# Shaping a minibinder for sigma-70

The target is bacterial RNA polymerase subunit sigma-70.

Target sequence: MCRIRDPSHGELDDGALLAASLGGGDAGRRAFEAIVRRHEGWLVRLTTYILGSQAEAEEVTQEVFLRAYRARGTFRGEATVRGWLRVIATRLAYNHRSSARARQRREYRVGELATTSTPDPRSRYEADDALVKVLAELSYPYREILLLRHLEELSLQEIAEVLDIGLSAAKMRLGRARVAFLERFKEKTDG

Starting binder: DEKLEEILEKFMKKIFKLILLIERWRENGGGSDSEKIYKEIKEALKEVKEMFDEYEKAKKENQ

Structure prediction before any mutation:
């Protein structure tokens, strides 16, 4: 409170925007819409990595913001708004995938990230190809936990909660996933 | 072991940041920032290779 006396117009931080959204009316709506604009892009990207489908990710991301809006009064400022949204998004994406997977083989691809490459000599980077190949060759559980840890920067506690596994199990799977990544990375880059 | 784990954590973090840089570059589609982002990708790739070599050396020394 004491240090936030004089923000410039249009430069409110996320916490201030979320607090303003509690006020209701047009001002409250606009404050929350600013949060949506700031966070929608990366949330769609995160949920796409988990679901393997941008269309499904867009649906889940809408649900993320509905849930965040309903729960905005419970945000206590002990975490960043980005971190708070990430936990909601990851839980919803995981639950969405679990519901859809009941009777089907499931494959989450880094494909949205990996398959958007255009055949252009200057965009075909040797290390870029190696990274894509390594991620594609990992089992889904290993790829998933690496993305959660290193792309989305979740703590081991958050990962365990998202995946509905014990903390020790999350730690073990992360360790094994890292080893598998390194082995394949070395294989792809030796030469 | 703590040194090895620290190196691995930094390496993996840089790898995934590199993936994000590559995606920004592809999305930029030859725009004015495209060459700048590509230079960042090349520099990050060099760092990744150096970090991998550091990890392999540390792993060997712990054996």
């Amino acid at each position: 409170m004491c240090r936030i006396r004089d923000p410039s117009h249009g430069e409110l931080d996320d916490g201030a925007l979320l607090a303003a959204s509690l006020g209701g009316g047009d001002a409250g709506r606009r404050a929350f819409e600013a949060i949506v604009r700031r966070h929608e892009g990366w949330l769609v990207r995160l949920t796409t990595y988990i679901l393997g489908s941008q269309a499904e990710a867009e649906e889940v991301t809408q649900e993320v913001f509905l849930r965040a809006y309903r729960a905005r009064g419970t945000f206590r400022g002990e975490a960043t708004v980005r971190g708070w949204l990430r936990v909601i998004a990851t839980r919803l994406a995981y639950n969405h995938r679990s519901s859809a997977r009941a009777r089907q083989r499931r494959e989450y691809r880094v494909g949205e990230l990996a398959t958007t490459s255009t055949p252009d000599p200057r965009s075909r980077y040797e290390a870029d190809d190696a990274l894509v190949k390594v991620l594609a060759e990992l089992s889904y559980p290993y790829r998933e936990i690496l993305l959660l840890r290193h792309l989305e920067e979740l703590s081991l506690q958050e990962i365990a909660e998202v995946l509905d596994i014990g903390l020790s199990a999350a730690k073990m799977r992360l360790g094994r996933a890292r080893v598998a990544f390194l082995e394949r990375f070395k294989e792809k880059t030796d030469g | 072991d703590e040194k090895l784990e620290e190196i691995l954590e930094k390496f993996m973090k840089k790898i995934f940041k590199l993936i994000l840089l590559i995606e920004r570059w592809r999305e930029n589609g030859g725009g004015s920032d495209s060459e700048k982002i590509y230079k960042e990708i090349k520099e990050a790739l060099k760092e990744v290779k150096e970090m991998f070599d550091e990890y392999e050396k540390a792993k060997k020394e712990n054996q």

Every structure and binding outcome here is a computed prediction, not a measurement.

## Around the target's F181 and F185

The first candidate is V48L+F52Y, in the binder's second helix. V48 grazes target F185, while F52 rests on F185 and K186. Is predicted binding better or worse than for the starting design, our incumbent?

Result: Neither; predicted binding looks about equal, and the incumbent stays. The pose shifts, L48 only brushes target L131 and F185, and Y52 adds target L182. Binder E56 loses its salt bridge to K186, so gains and losses may cancel.

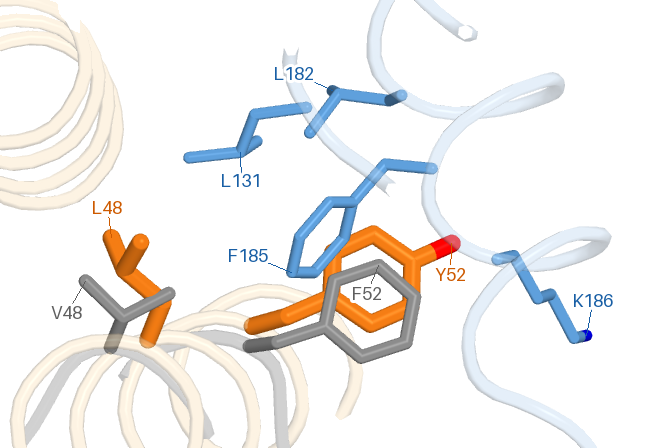
V48L+F52Y beside target L131, L182, F185 and K186, with old side chains gray, new ones orange and target residues blue. Throughout, dashed lines are the polar contacts of just the one model drawn; the text goes by what most predictions agree on, which may be fewer bonds.

In the first helix, M12 nestles against target L146, H150 and F181. Does M12N leave binding unchanged?

Result: No, predicted binding falls sharply, and the binder cannot be placed reliably. A short, polar asparagine probably suits this largely hydrophobic patch poorly.

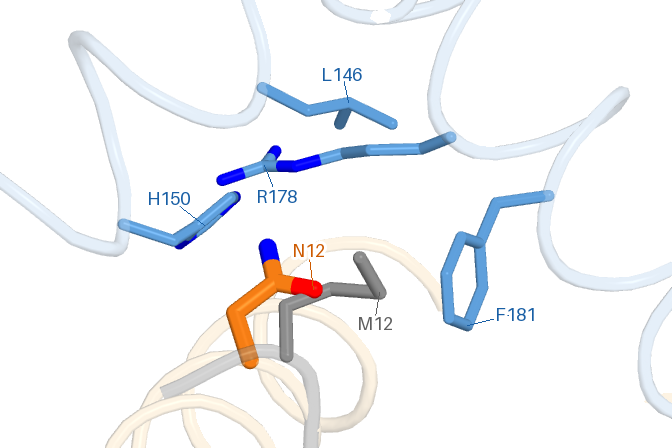
M12N laid onto the earlier pose, near target L146, H150, R178 and F181.

## The loop and first helix

The binder's loop residue E27 forms a salt bridge with target R45. Is binding better after E27Y, or not?

Result: Better, as modelled, and this becomes the incumbent. Y27 lies against target G52. Elsewhere, binder K13 pairs with target E153, and binder I15 and I19 reach F185 and L131 respectively. The benefit may come partly from a better-seated helix.

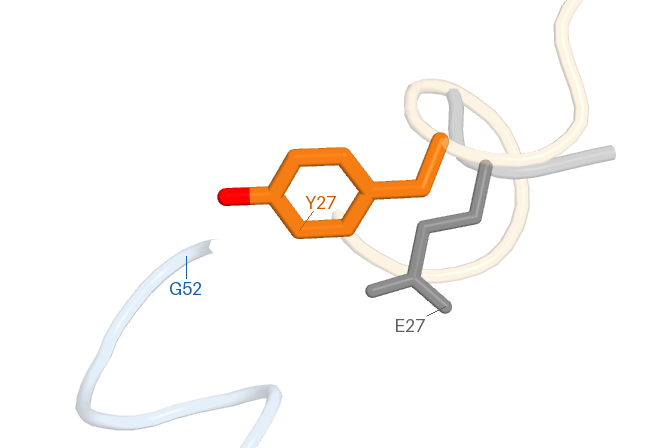
E27Y near target G52, with the old binder laid onto the new pose.

Binder L18 leans on target L131. Is L18K a stronger or weaker binder than the incumbent?

Result: Far weaker by prediction, with no dependable pose. Putting a charge against a leucine likely spoils a hydrophobic contact.

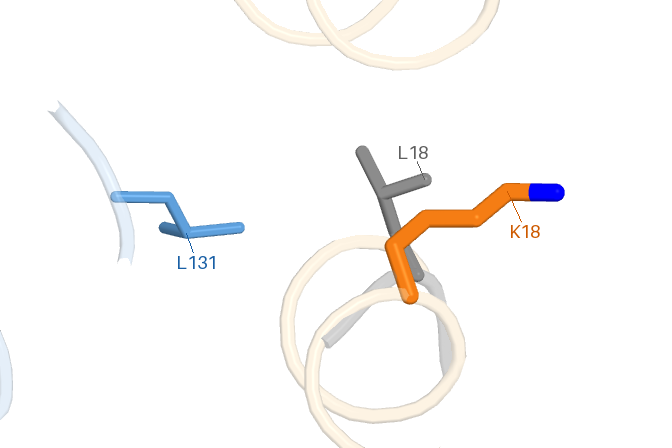
L18K beside target L131.

Now take E5V+E9D+I15V. E5 makes a salt bridge to target R178, E9 pairs with R149 and R178, and I15 touches target L131, F181 and F185. Does binding get better or worse?

Result: Predicted binding is worse. D9 keeps both bridges, but V5 hardly reaches R178 and V15 retains only F181. The binder's recent K13 and I19 contacts also disappear, although its L20 meets target R45. Lost charge pairing and thinner packing could both contribute.

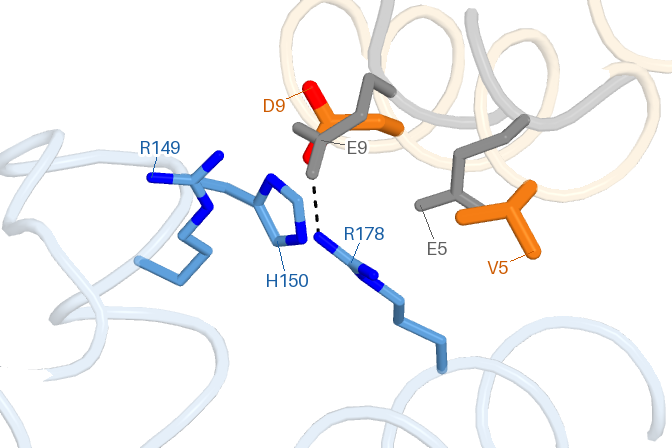
E5V+E9D near target R149, H150 and R178.

## Where both helices meet the target

In the second helix, L45 only skims target D128 and L131. Does L45F leave binding where it is?

Result: No, predicted binding rises, and F45 joins the incumbent. The ring reaches target A127, F185 and T189, apparently filling space that leucine leaves open. Binder R26 also picks up target V132.

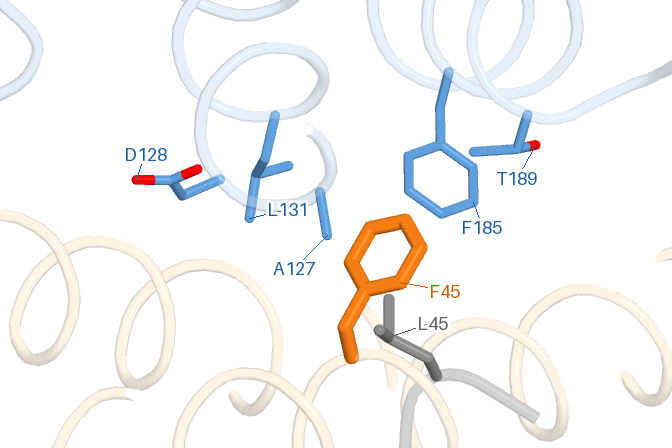
L45F among target A127, D128, L131, F185 and T189.

Binder L18 contacts target L131, I22 contacts D128 and L131, and W25 lies against R122 and Y125. Is L18F+I22K+W25Y stronger or weaker than the incumbent?

Result: Much weaker, as computed. F18 keeps L131 and K22 pairs with target D129, but Y25 finds no lasting partner. The pose shifts, and binder E5, I15 and I19 lose contacts. No single mutation can be assigned the blame.

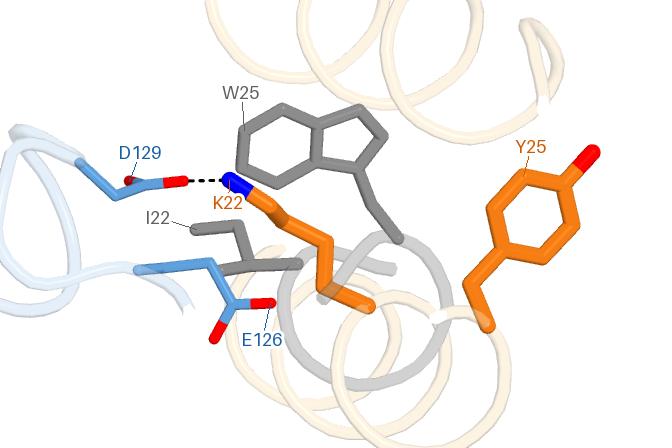
I22K+W25Y near target E126 and D129, with the old binder laid onto the new pose.

E5D+F45L changes both the glutamate paired with target R178 and the ring touching target A127, F185 and T189. Is binding better, or not?

Result: It is predicted to be worse. D5 makes no steady contact, and L45 keeps only A127. Undoing the favorable L45F probably costs something, and the shorter acid may add to the loss.

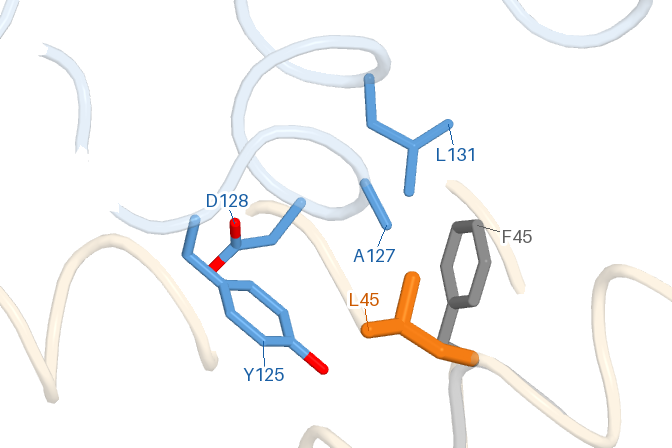
F45L near target Y125, A127, D128 and L131, with the old binder laid onto the new pose.

Binder F52 now sits against target L182, F185 and K186. Does F52M leave the binder holding the target better or worse than the incumbent does?

Result: Worse, as modelled. M52 holds only K186, and binder I15 and K49 lose contacts, though M12 and E23 gain some. In this setting, the ring may help seat both helices.

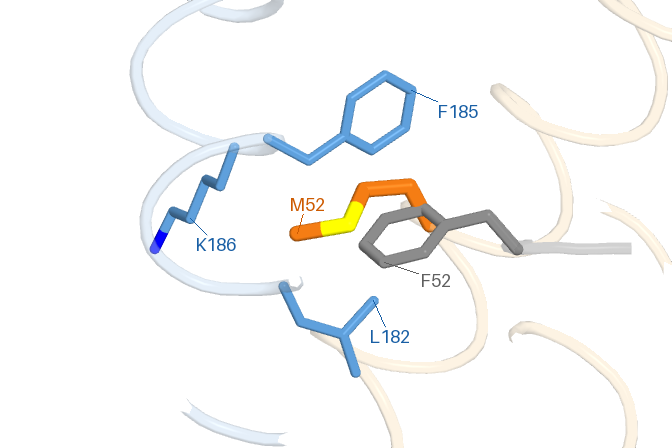
F52M beside target L182, F185 and K186.

Binder Y38 rests on target Y125. Is binding unchanged by Y38D?

Result: No, predicted binding drops steeply. Yet D38 still touches Y125, hydrogen-bonds to it and forms a salt bridge with target R124. Binder R26 and K49 lose their contacts with target V132 and T189, but the contacts do not readily explain so large a fall.

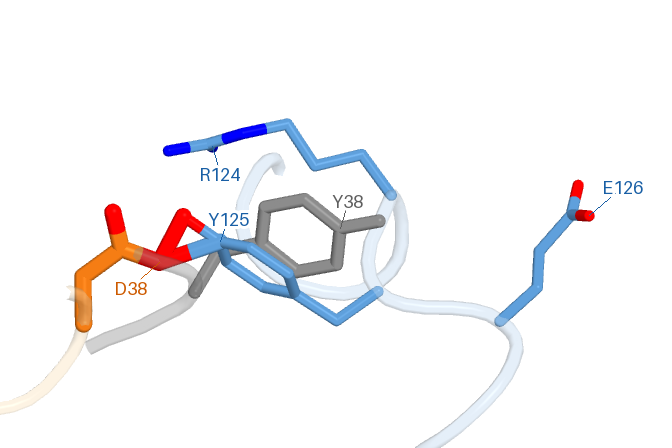
Y38D beside target R124, Y125 and E126.

Consider I19L+R24D+F52M. I19 touches target L131 and L135, R24 has no steady partner, and F52 covers target L182, F185 and K186. Is binding better afterward, or not?

Result: Better by prediction, and all three mutations carry forward. In a shifted pose, L19 touches target Y49 and L131, D24 pairs with target R82, and M52 keeps the ring's partners. Binder E5 and E9 lose their bridges to R178, and F16 leaves L135.

Reversing the charge near R82 plausibly helps, but no candidate isolates it. Since F52M alone is unfavorable, methionine either suits the new pose or is offset by its companions.

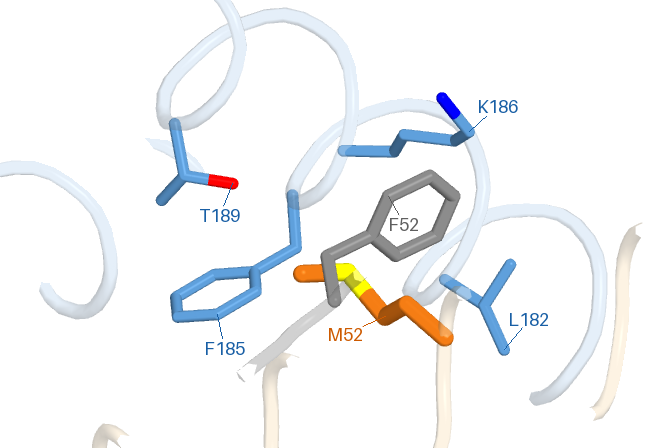
F52M near target L182, F185, K186 and T189.

## Around the target's W42 and Y125

Binder E23 lies against target R45 and Y49, making a salt bridge to the first and a hydrogen bond to the second. Is E23L a stronger or weaker binder?

Result: Stronger, as computed, and it is the new incumbent. L23 fits against target R45, L46 and Y49. Binder R26 and Y27 gain target W42, and L18 gains A127, while L20 loosens from L151. A nonpolar side chain seems to suit this surface, since even arginine offers a hydrocarbon stem.

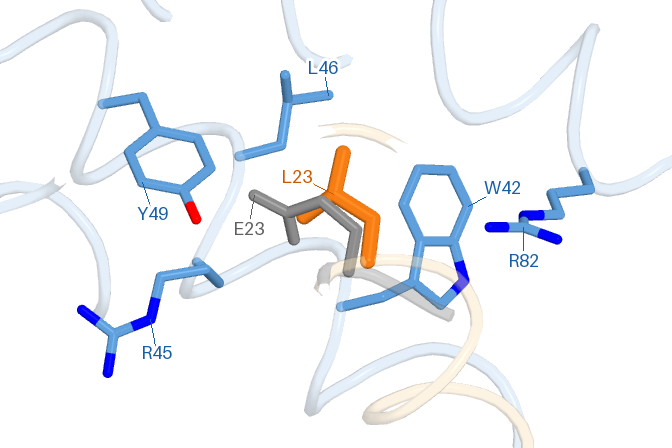
E23L near target W42, R45, L46, Y49 and R82, with the old binder laid onto the new pose.

Binder W25 rests against target Y125. With W25Y alone, does the candidate bind better or worse than the incumbent?

Result: Worse, by prediction. Y25 keeps that contact and adds hydrogen bonds to target R124 and Y125, so the contacts offer no clear explanation. Tryptophan's broader ring may be worth more than those bonds.

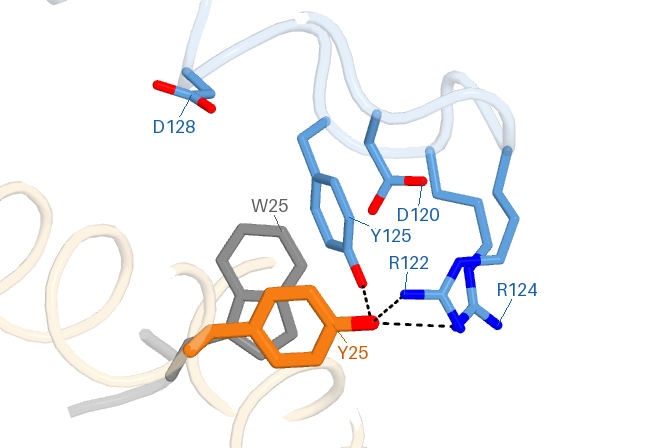
W25Y among target D120, R122, R124, Y125 and D128.

Binder Y27 now hydrogen-bonds to target D14 and touches R38, H39, W42 and R82. Binder L20 just brushes target R82, R86 and L151, as K49 does E126 and T189. Does L20M+Y27E+K49E leave binding unchanged?

Result: No, predicted binding goes far down. M20 meets L151, and E49 has no stable contact. E27 touches target G41 and W42, hydrogen-bonds to W42's backbone and pairs with R45, but abandons tyrosine's other partners. Binder L8, L18 and L23 also lose contacts. Removing the ring is a plausible cause, though three mutations arrive together.

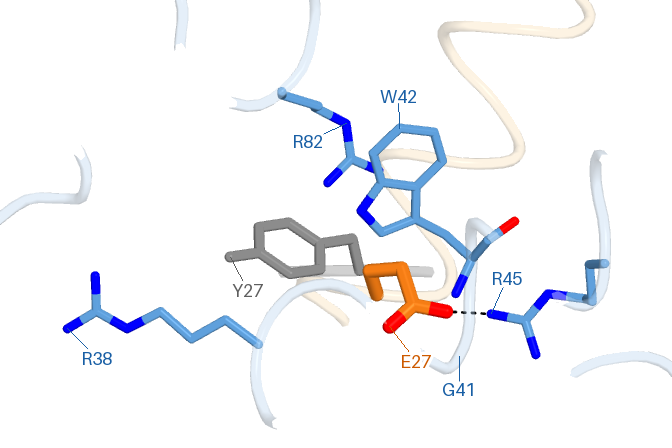
Y27E near target R38, G41, W42, R45 and R82, with the old binder laid onto the new pose.

Binder R26 pairs with target D128 and touches W42 and R45, bringing two positive charges close. Y38 still rests on target Y125. Is binding better after R26N+Y38D, or not?

Result: Yes, predicted binding improves, and both mutations are kept. N26 tucks against target G41 and W42, with a backbone-to-backbone hydrogen bond to W42. D38 touches and hydrogen-bonds to Y125, while binder W25 gains R124 and I41 gains Y125. Relief of charge repulsion may help, but R26N is never tried alone, and Y38D by itself is very unfavorable in an earlier incumbent.

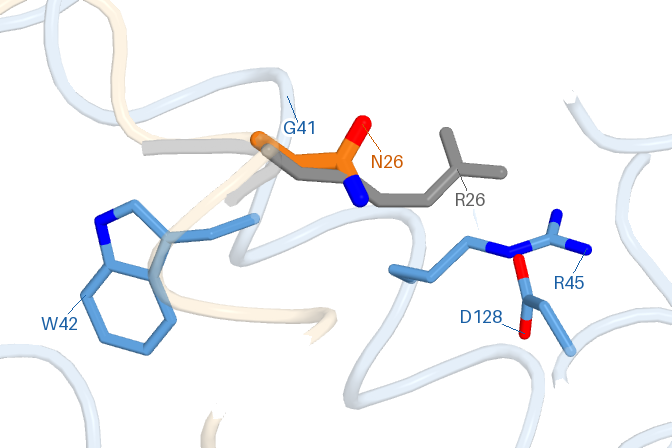
R26N beside target G41, W42, R45 and D128.

## The whole interface

This last candidate is the best overall, carrying I19L+E23L+R24D+R26N+E27Y+Y38D+L45F+F52M. Its predicted binding is far better than the starting design's, and its interface is modelled with confidence.

Final binder: DEKLEEILEKFMKKIFKLLLLILDWNYNGGGSDSEKIDKEIKEAFKEVKEMMDEYEKAKKENQ

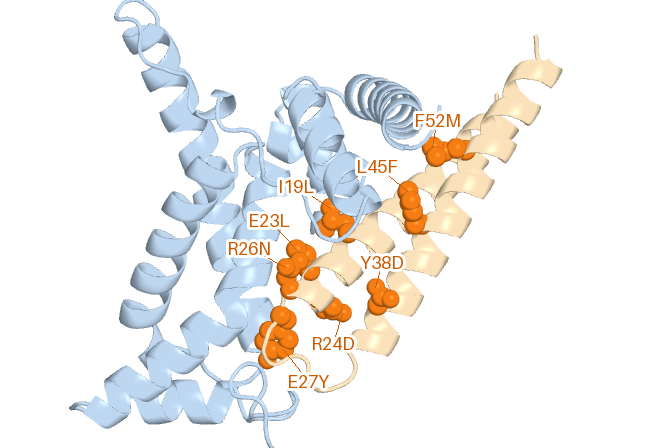
The final complex, with the target pale blue, the binder pale orange and the mutated side chains as orange spheres.

What does this target want? The predictions favor a hydrophobic face on the binder's first helix: M12 against target L146, H150 and F181, I15 against L131, F181 and F185, and leucine at 18. Binder L8, F11 and F16 extend that face, though none is varied. On the second helix, they favor phenylalanine at 45, spanning target A127, F185 and T189.

Near the binder's loop, they favor leucine at 23 against target L46 and Y49, tryptophan at 25 against Y125, and tyrosine at 27 against R38, H39 and W42. An acid at 24 facing target R82 and a neutral residue at 26 are supported only in combinations, as are binder L19, D38 and M52.

The predictions argue against a short polar residue at 12, a positive charge at 18, and smaller side chains at 25 or 45. They also caution against choosing a mutation just for a new salt bridge or hydrogen bond, since several candidates gain one and still fare worse.